Side-chain swaps in a nanobody against shikimate kinase

The binder covers a mostly helical patch on shikimate kinase from Eubacteriales, where methionines, aliphatic side chains and aromatic rings lie beside a lysine and glutamates. It is a nanobody of 117 residues. Every structure and every effect on binding described here is computed, not measured.

Target sequence: MNHIVLIGFMGCGKTSVGKRLAKRLDLTFVDTDEMIEQKMGMSVSDIFAGFGETYFRQLETEAIKELSETSSPCVISVGGGLPVQSQNKPYLRNMGKVIFLTATVDVLAERLETDTSRPMLQGGDLRKKIISLMEEREEAYREAADLEVDTSRQSFGKIIEKIVENLD

Starting binder: QVQLQESGGGLVQPGGSLRLSCAASGSIDNFLLVGWYRQAPGKQRELVAAILPSDTPGYADSVKGRFTISRDNAKNTVYLQMNSLKPEDTAVYYCTANRGFNPDNYWGQGTQVTVSS

The two are predicted to dock like this:
């Protein structure tokens, strides 16, 4: 498959970069969290609260499985927890180019300060939760990725150019 | 392949109770979502309650504390106990079972619930 998959911590810019990249390459943009929300008729936050994390992870696996069977190339933004789950690794390996978008803790905290849509970040010190989750997930992101691109204090034009230059 | 048949709908006064049943023609153990949607006139279909493969229930905020979903896997049947019913609960209630995002969605014919004086 010739998909372009964006992975990374929440707030790293997967959606904004993904939409711009898709527009640049004349490809469809897909977001796995949006697929799930449309199927359930509920926000991700409400799914966590009502059904729990385990059920949400099952939905994520079904979403990435369906996309792995899609022949038309897409730019795909995946939820931050999706690459961490071992059951999703085979699908990610067969998708195409996997790009890890990185950002500093300070940048992530600024972007996420007022966002209540992220169940994994609710309750307690936001910065501590970001650091803890990044440390937990970093190895999985690097293992899955073909390319790392830093989004901290970079223009979208520069980020997109760096990605496009490395799609060979 | 799997057929779903709802029963138990009807007319009830505000504050009353109803129990909906959904009998499946085959196993529903490994479905991602087994549960109930409802659609009121002029409204979008909305998820009311669903039960995970682990038997953990989930509910829409509008029904939490009033509705209880359960299932009996030996009978391939899903139940929705509806208590403290309000006029706003008036809708056609559909049993549904989903294997995933592909169009293997199974739906019942629907059962009318009317909460009215």
């Amino acid at each position: 498959m010739n998909h372009i998959v964006l992975i990374g911590f929440m707030g790293c810019g997967k959606t904004s970069v993904g939409k711009r990249l898709a527009k640049r390459l004349d490809l469809t943009f897909v977001d796995t969290d949006e697929m799930i929300e449309q199927k359930m008729g509920m926000s991700v936050s409400d799914i966590f609260a009502g059904f729990g994390e385990t059920y949400f992870r099952q939905l994520e696996t079904e979403a990435i499985k369906e996309l792995s069977e899609t022949s038309s190339p897409c730019v795909i933004s995946v939820g931050g927890g999706l690459p961490v789950q071992s059951q999703n690794k085979p699908y990610l390996r067969n998708m195409g180019k996997v790009i890890f978008l990185t950002a500093t803790v300070d940048v992530l905290a600024e972007r996420l300060e007022t966002d209540t849509s992220r169940p994994m970040l609710q309750g307690g010190d936001l910065r501590k939760k970001i650091i803890s989750l990044m440390e937990e997930r970093e190895e999985a992101y690097r293992e899955a990725a073909d390319l790392e691109v830093d989004t901290s204090r970079q223009s979208f034009g520069k980020i997109i150019e760096k990605i496009v230059e490395n799609l060979d | 392949q799997v057929q779903l048949q709802e029963s138990g709908g009807g007319l009830v006064q505000p504050g009353g109770s109803l129990r909906l049943s959904c009998a499946a023609s085959g196993s529903i153990d490994n479905f991602l979502l087994v549960g109930w949607y409802r659609q009121a006139p002029g409204k979008q279909r909305e998820l009311v309650a669903a039960i995970l493969p682990s038997d953990t229930p989930g509910y829409a905020d509008s029904v939490k504390g009033r509705f209880t979903i359960s299932r009996d896997n030996a009978k391939n049947t899903v139940y929705l106990q509806m208590n403290s019913l309000k006029p706003e609960d008036t809708a056609v209630y559909y049993c549904t079972a989903n294997r995933g995002f592909n169009p293997d969605n199974y739906w019942g014919q629907g059962t009318q619930v009317t909460v009215s004086s």

Numbering runs sequentially along each chain, with no antibody scheme. Each round makes its swaps in the best binder so far, called the parent sequence.

Round 1. The swaps under evaluation are Asn98Tyr/Phe101Tyr in CDR3, and the result is predicted to bind far more loosely than the parent sequence. Binder Phe101 originally rests against target Met35, Ile36, Lys39, Glu62, Ala63 and Glu66, while Asn98 grazes target Lys39. The variant cannot be placed reliably. A hydroxyl may suit that partly nonpolar site poorly, or the new ring at 98 may crowd it.

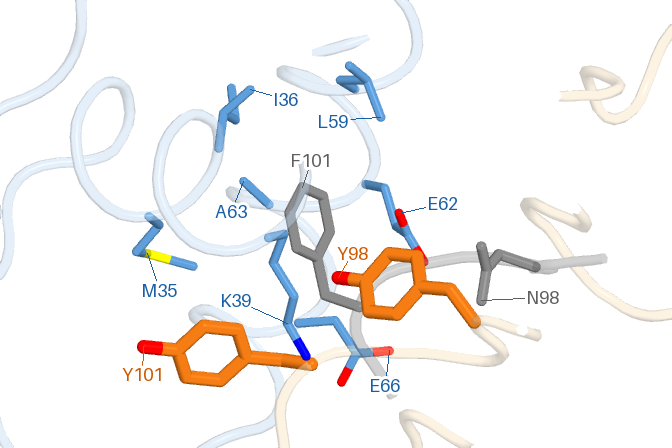
Asn98Tyr/Phe101Tyr near target Met35, Ile36, Lys39 and Glu62, with old side chains gray, new ones orange and target residues blue. Each close-up shows one of several predicted models, with close polar atoms joined by dashes; a bond that most other predictions lack is treated as absent in the text.

Round 2. The Gly58Lys/Gly100Thr variant, set against the parent sequence, is modelled as a much weaker binder. Gly58 in CDR2 lies lightly against target Phe51, and Gly100 in CDR3 hydrogen-bonds through its backbone to target Lys39. With side chains added at both, no dependable pose emerges. Either could lack room, and this round does not separate them.

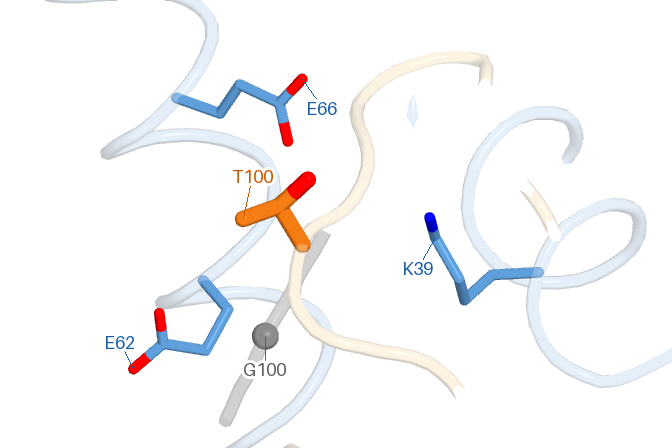
Gly100Thr beside target Lys39, Glu62 and Glu66.

Round 3. Gly58Leu/Phe101Met is likely, relative to the parent sequence, very detrimental to binding. Leucine adds bulk near target Phe51, and methionine puts a flexible chain where a flat ring meets target Met35 and Ile36. The variant's placement is uncertain, so crowding at 58 and poorer packing at 101 both remain possible causes.

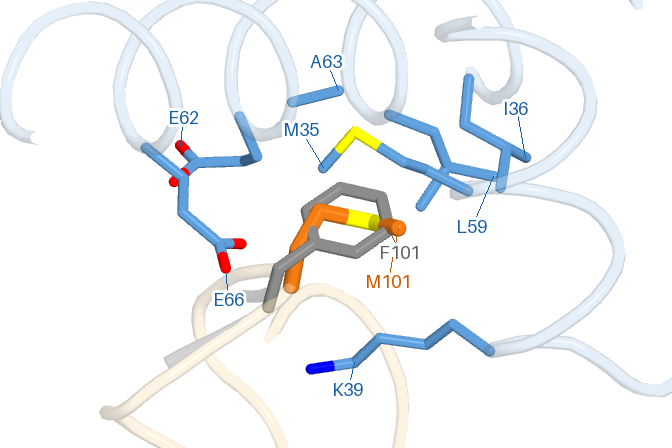
Phe101Met among target Met35, Ile36, Lys39, Leu59 and Ala63.

Round 4. Predicted affinity after Leu52Pro/Tyr59Thr in CDR2: reduced. In the parent sequence, Leu52 leans on target Tyr55 and Tyr59 brushes target Gly50. The variant has no trustworthy pose. Proline shortens the nonpolar reach and constrains the backbone, which could explain the loss, though removing the ring at 59 may contribute.

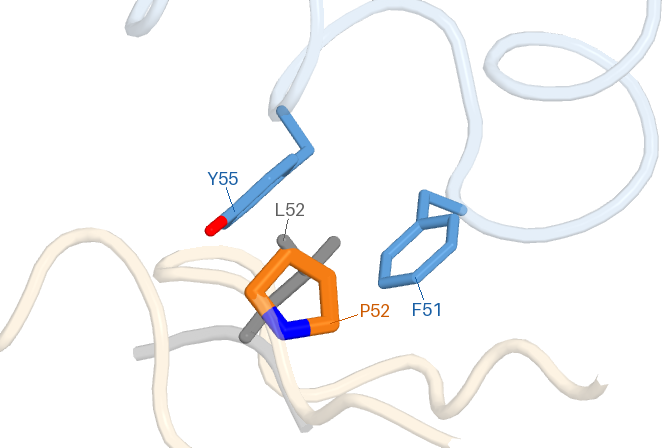
Leu52Pro, laid onto the parent pose, with target Phe51 and Tyr55.

Round 5. Here Pro53Ser/Asn105Tyr is evaluated, and the computed binding is far looser than that of the parent sequence. Pro53 in CDR2 has no consistent partner at this stage, whereas Asn105 in CDR3 hydrogen-bonds to target Lys39. The variant finds no settled position. Tyrosine may be too large to reproduce that bond, and serine may relax a turn that proline holds.

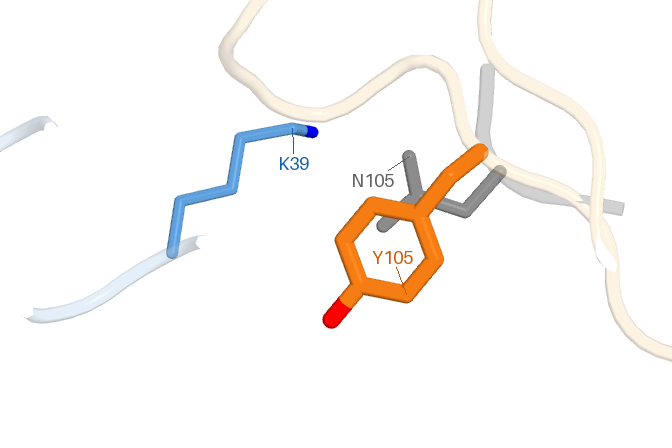
Asn105Tyr beside target Lys39.

Round 6. The Pro103Gly variant, set against the parent sequence, is predicted to be a stronger binder. This CDR3 proline makes no lasting contact, and the glycine only skims target Lys39. Framework Leu47 meanwhile loses its contact with target Met42. The contacts do not explain the gain, although a freer backbone may let the loop settle better. Gly103 is carried forward.

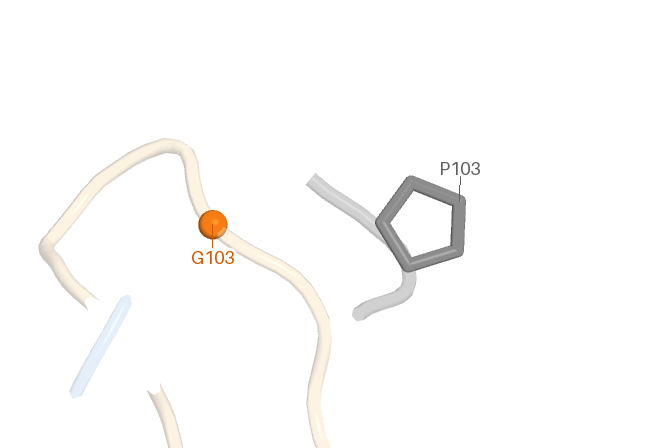
Pro103Gly, with the old binder laid onto the new pose and no target residue near enough to draw.

Round 7. Leu52Trp is expected to be strongly detrimental to binding relative to the parent sequence. Binder Leu52 now lies against target Tyr55, Gln58 and Leu59, and tryptophan reaches the same residues. Binder Leu47 regains target Met42, but Pro53 comes away from target Glu62. The large indole may push the neighboring part of CDR2 out of register.

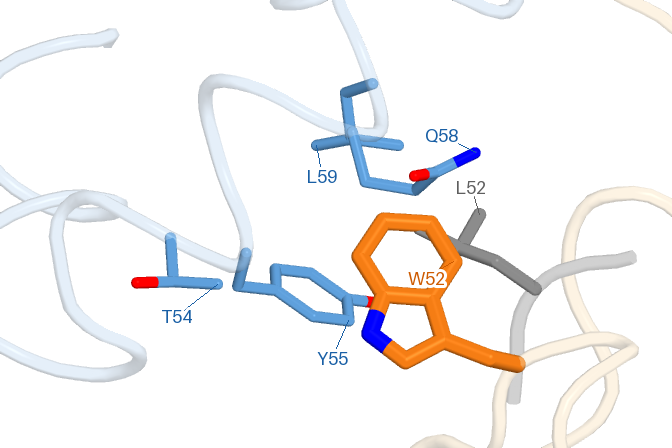
Leu52Trp with target Thr54, Tyr55, Gln58 and Leu59.

Round 8. Modelled affinity after Gly58Lys alone: sharply reduced. The glycine sits just within reach of target Phe51 and Tyr55, and the lysine variant yields no reliable complex. A long, charged side chain probably has no room against these rings. This swap could by itself account for round 2, leaving the effect of Gly100Thr unknown.

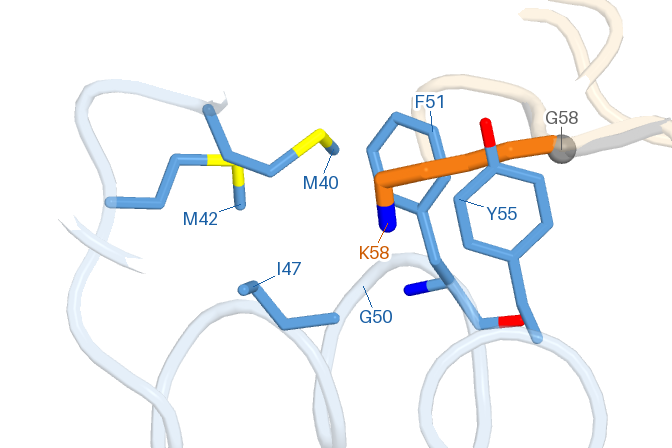
Gly58Lys, laid onto the parent pose, near target Met42, Gly50, Phe51 and Tyr55.

Round 9. The swap being evaluated is Pro53Glu, and it gives a looser predicted binder than the parent sequence. The proline rests on target Glu62, and its replacement brings a negative charge close to that same carboxylate. Repulsion is the natural reading, perhaps compounded by the loss of proline's hold on the CDR2 backbone.

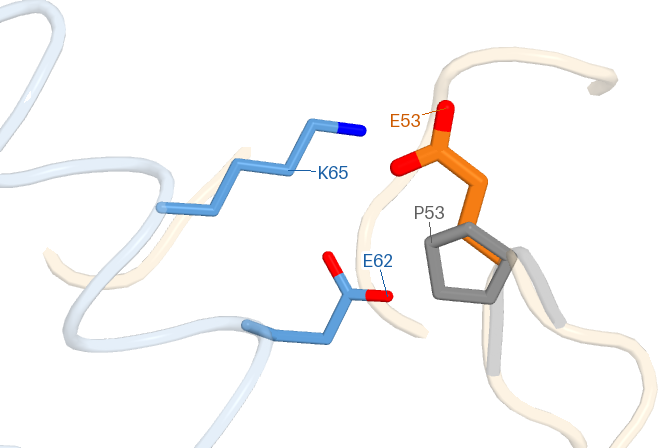
Pro53Glu near target Glu62 and Lys65.

Round 10. Set against the parent sequence, the Gly58Leu variant is computed to bind much more weakly. Glycine's light contact with target Phe51 and Tyr55 gives way to an unresolved pose. Since a nonpolar side chain fares as badly as lysine, size looks a likelier cause than charge. Round 3 therefore says little about Phe101Met itself.

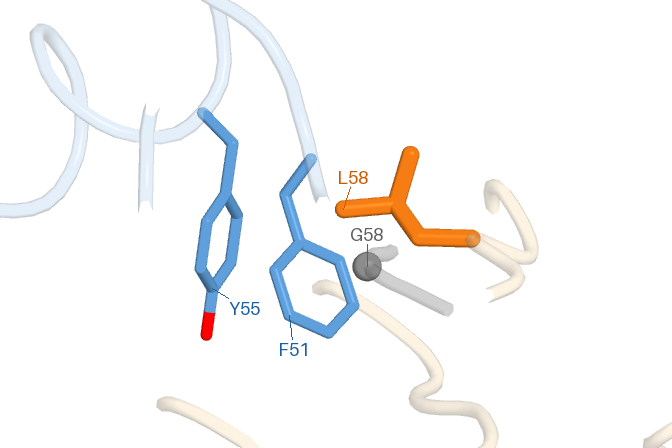
Gly58Leu beside target Phe51 and Tyr55.

Round 11. Leu52Ile is likely detrimental to binding, relative to the parent sequence. Isoleucine keeps target Tyr55 but lets go of target Gln58 and Leu59, while binder Leu47 picks up target Met42. The two side chains are isomers, so shape appears to matter: branching next to the backbone may cover this helix less well.

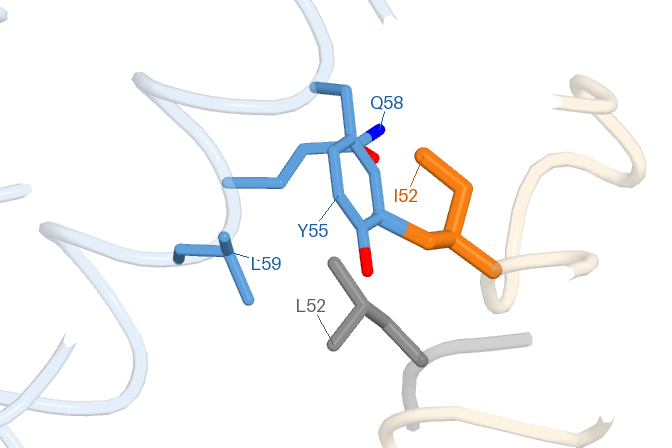
Leu52Ile with target Tyr55, Gln58 and Leu59.

Round 12. Predicted affinity after Leu52Arg/Gly58Arg: about unchanged. The binder, however, adopts a different pose. Its residue 52 leaves target Tyr55, Gln58 and Leu59 for Phe51, and its residue 58 moves from the target's rings onto target Gly50. The shift may be how a large residue at 58 is accommodated, so it is no evidence of room in the original pose. The parent sequence stays.

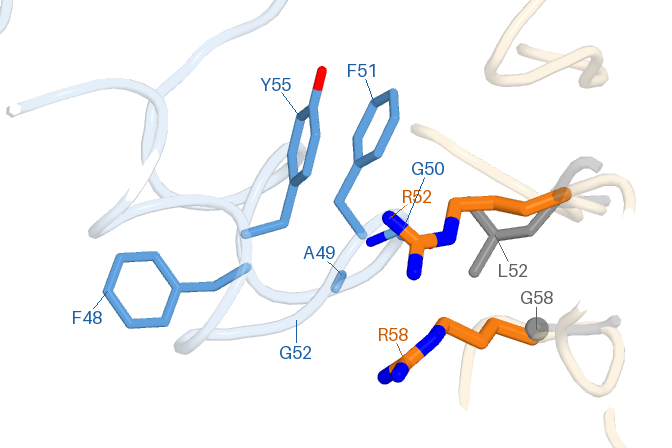
Leu52Arg/Gly58Arg near target Gly50, Phe51 and Tyr55, with the old binder laid onto the new pose.

Round 13. It is Tyr59His/Gly100Ser that is evaluated, and the modelled binder is tighter than the parent sequence. Binder residue 59 still brushes target Gly50 and Phe51, and residue 100 keeps its backbone bond to target Lys39. The changes lie elsewhere: Leu47 meets target Met40, and the backbones of Ala50 and Phe101 hydrogen-bond to target Tyr55 and Lys39, respectively. This suggests closer seating, for which neither swap can take sole credit. Both are kept.

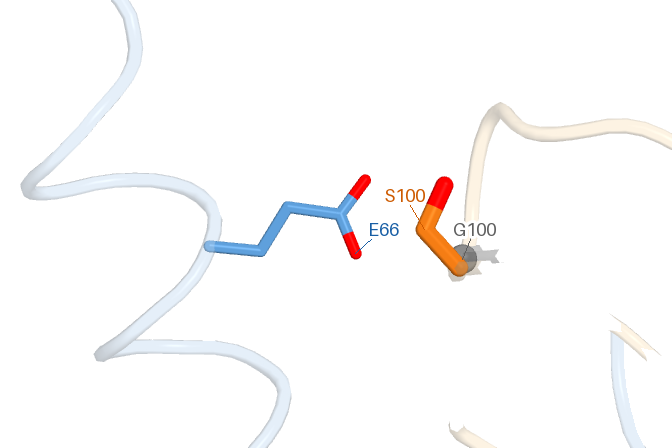
Gly100Ser beside target Glu66.

Round 14. The Leu52Ile/Ser100Asp variant is a weaker predicted binder than the parent sequence. Ile52 loses target Leu59. Asp100 retains the backbone bond to target Lys39 but presses a like charge against target Glu66. Binder Ala50 loses its bond to target Tyr55, while framework Tyr37 and Leu47 gain contacts with target Met40 and Met42. Leu52Ile is already unfavorable alone, so a further cost from repulsion is plausible but unproven.

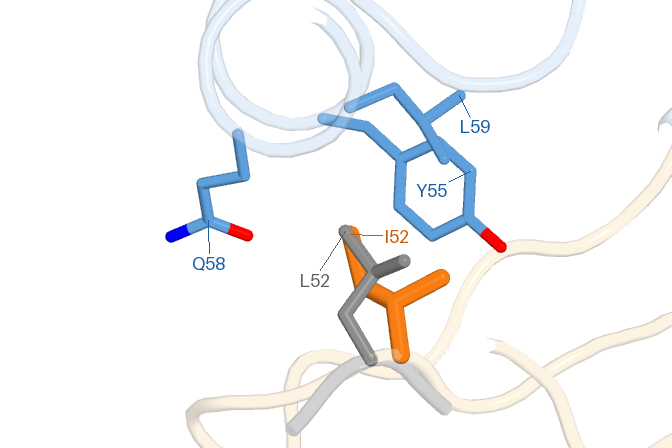
Leu52Ile alongside target Tyr55, Gln58 and Leu59.

Round 15. Thr56Ala in CDR2 is expected to harm binding relative to the parent sequence. Threonine both hydrogen-bonds to target Gln58 and nestles against it, whereas alanine hardly reaches target Tyr55 and Gln58. The bond from binder Ala50 also disappears. New contacts from binder Tyr37, Leu47 and Ala60 apparently do not make up for these polar interactions.

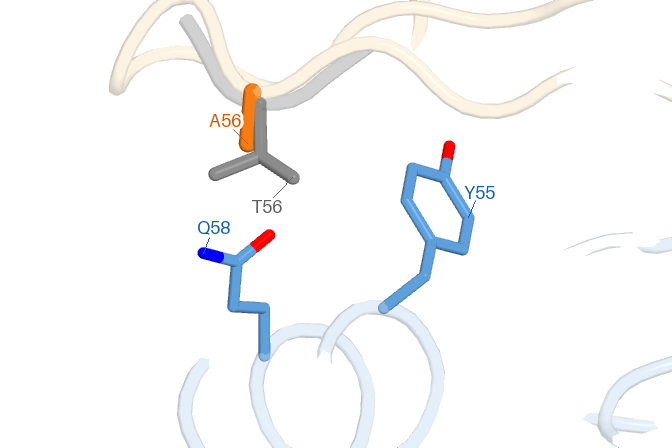
Thr56Ala near target Tyr55 and Gln58.

Round 16. Computed affinity after Phe101His: greatly reduced. Phenylalanine spans the site from target Met35 and Ile36 to Ala63, with backbone bonds to target Lys39 and Glu66. Histidine touches only target Lys39, in an altered pose. A smaller, more polar ring presumably cannot anchor CDR3 between these helices.

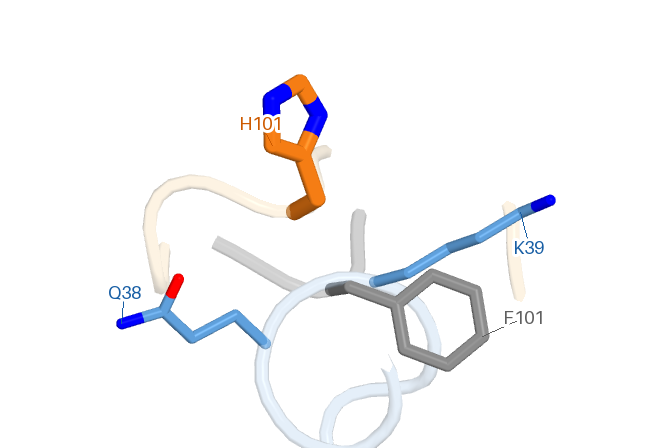
Phe101His near target Gln38 and Lys39, with the old binder laid onto the new pose.

Round 17. The pair under evaluation is Leu32Arg/Leu33Phe in CDR1, and it is predicted to bind far more loosely than the parent sequence. Leu32 lies against target Glu62, while arginine forms salt bridges with target Glu62, Glu66 and Glu69 but also nears target Lys65. Phe33 keeps leucine's contact with target Met40, and binder Asp61 gains a backbone bond to target Gly50. The added contacts do not explain the drop. Repulsion from the lysine, the cost of stripping water from charges, or bulk at 33 might.

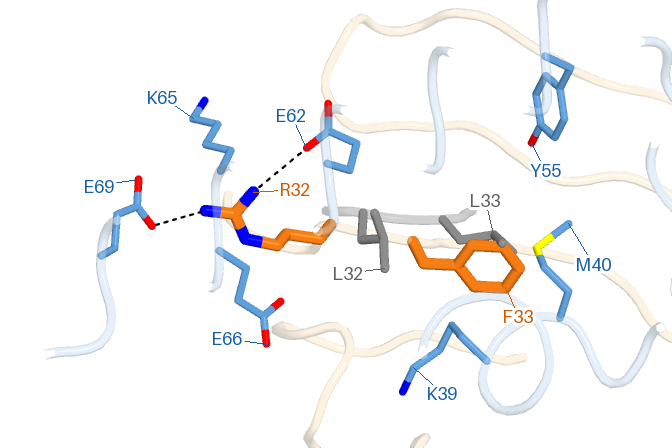
Leu32Arg/Leu33Phe with target Met40, Glu62, Lys65, Glu66 and Glu69.

Round 18. The Asn102Ser/Asn105Asp variant, set against the parent sequence, is modelled as a stronger binder. In CDR3, Ser102 preserves asparagine's backbone and side-chain bonds to target Glu66. Asn105 by now only grazes target Lys39, but aspartate forms a salt bridge with it, and the backbone of binder Gly103 bonds to the same lysine. The charge pair is the likeliest reason, though neither swap is tested alone. Both are kept.

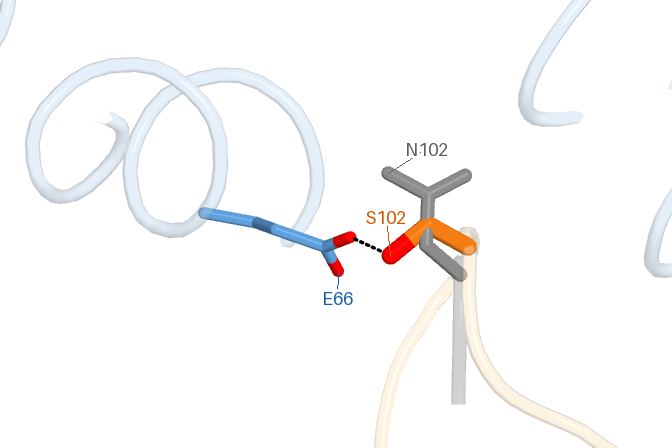
Asn102Ser beside target Glu66.

The best design is that of round 18, carrying Tyr59His/Gly100Ser/Asn102Ser/Pro103Gly/Asn105Asp, and it is predicted to bind far better than the start.

Final binder: QVQLQESGGGLVQPGGSLRLSCAASGSIDNFLLVGWYRQAPGKQRELVAAILPSDTPGHADSVKGRFTISRDNAKNTVYLQMNSLKPEDTAVYYCTANRSFSGDDYWGQGTQVTVSS

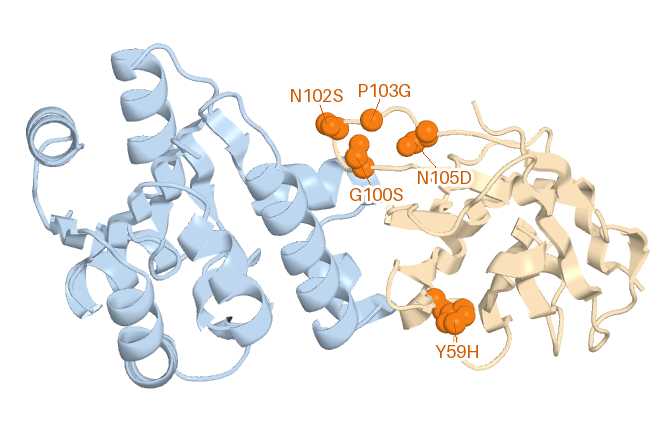
The whole final complex, with the target pale blue, the binder pale orange and side chains that differ from the start as orange spheres.

The predictions favor a binder whose CDR3 sets Phe101 between the target helices, against Met35, Ile36, Leu59 and Ala63, and ties down the charged residues nearby. Target Lys39 takes a salt bridge from binder Asp105 and backbone bonds from positions 100, 101 and 103, while target Glu66 takes hydrogen bonds from a small polar residue at 102. Glycine is preferred to proline at 103. Binder His59, Ser100, Ser102 and Asp105 are supported only as parts of paired swaps.

In CDR2, the predictions favor leucine at 52 against target Tyr55, Gln58 and Leu59, proline at 53 against target Glu62, threonine at 56 for target Gln58, and glycine at 58 beside the target's aromatic rings. Binder leucines 32, 33 and 47 complete the cover over target Glu62, Met40 and Phe51.

They disfavor histidine at binder position 101, tryptophan or isoleucine at 52, bulk at 58 in this pose, the Leu32Arg/Leu33Phe pair, and acidic side chains next to target Glu62 or possibly Glu66. On this surface, a side chain's fit appears to count for more than the extra contacts it can make.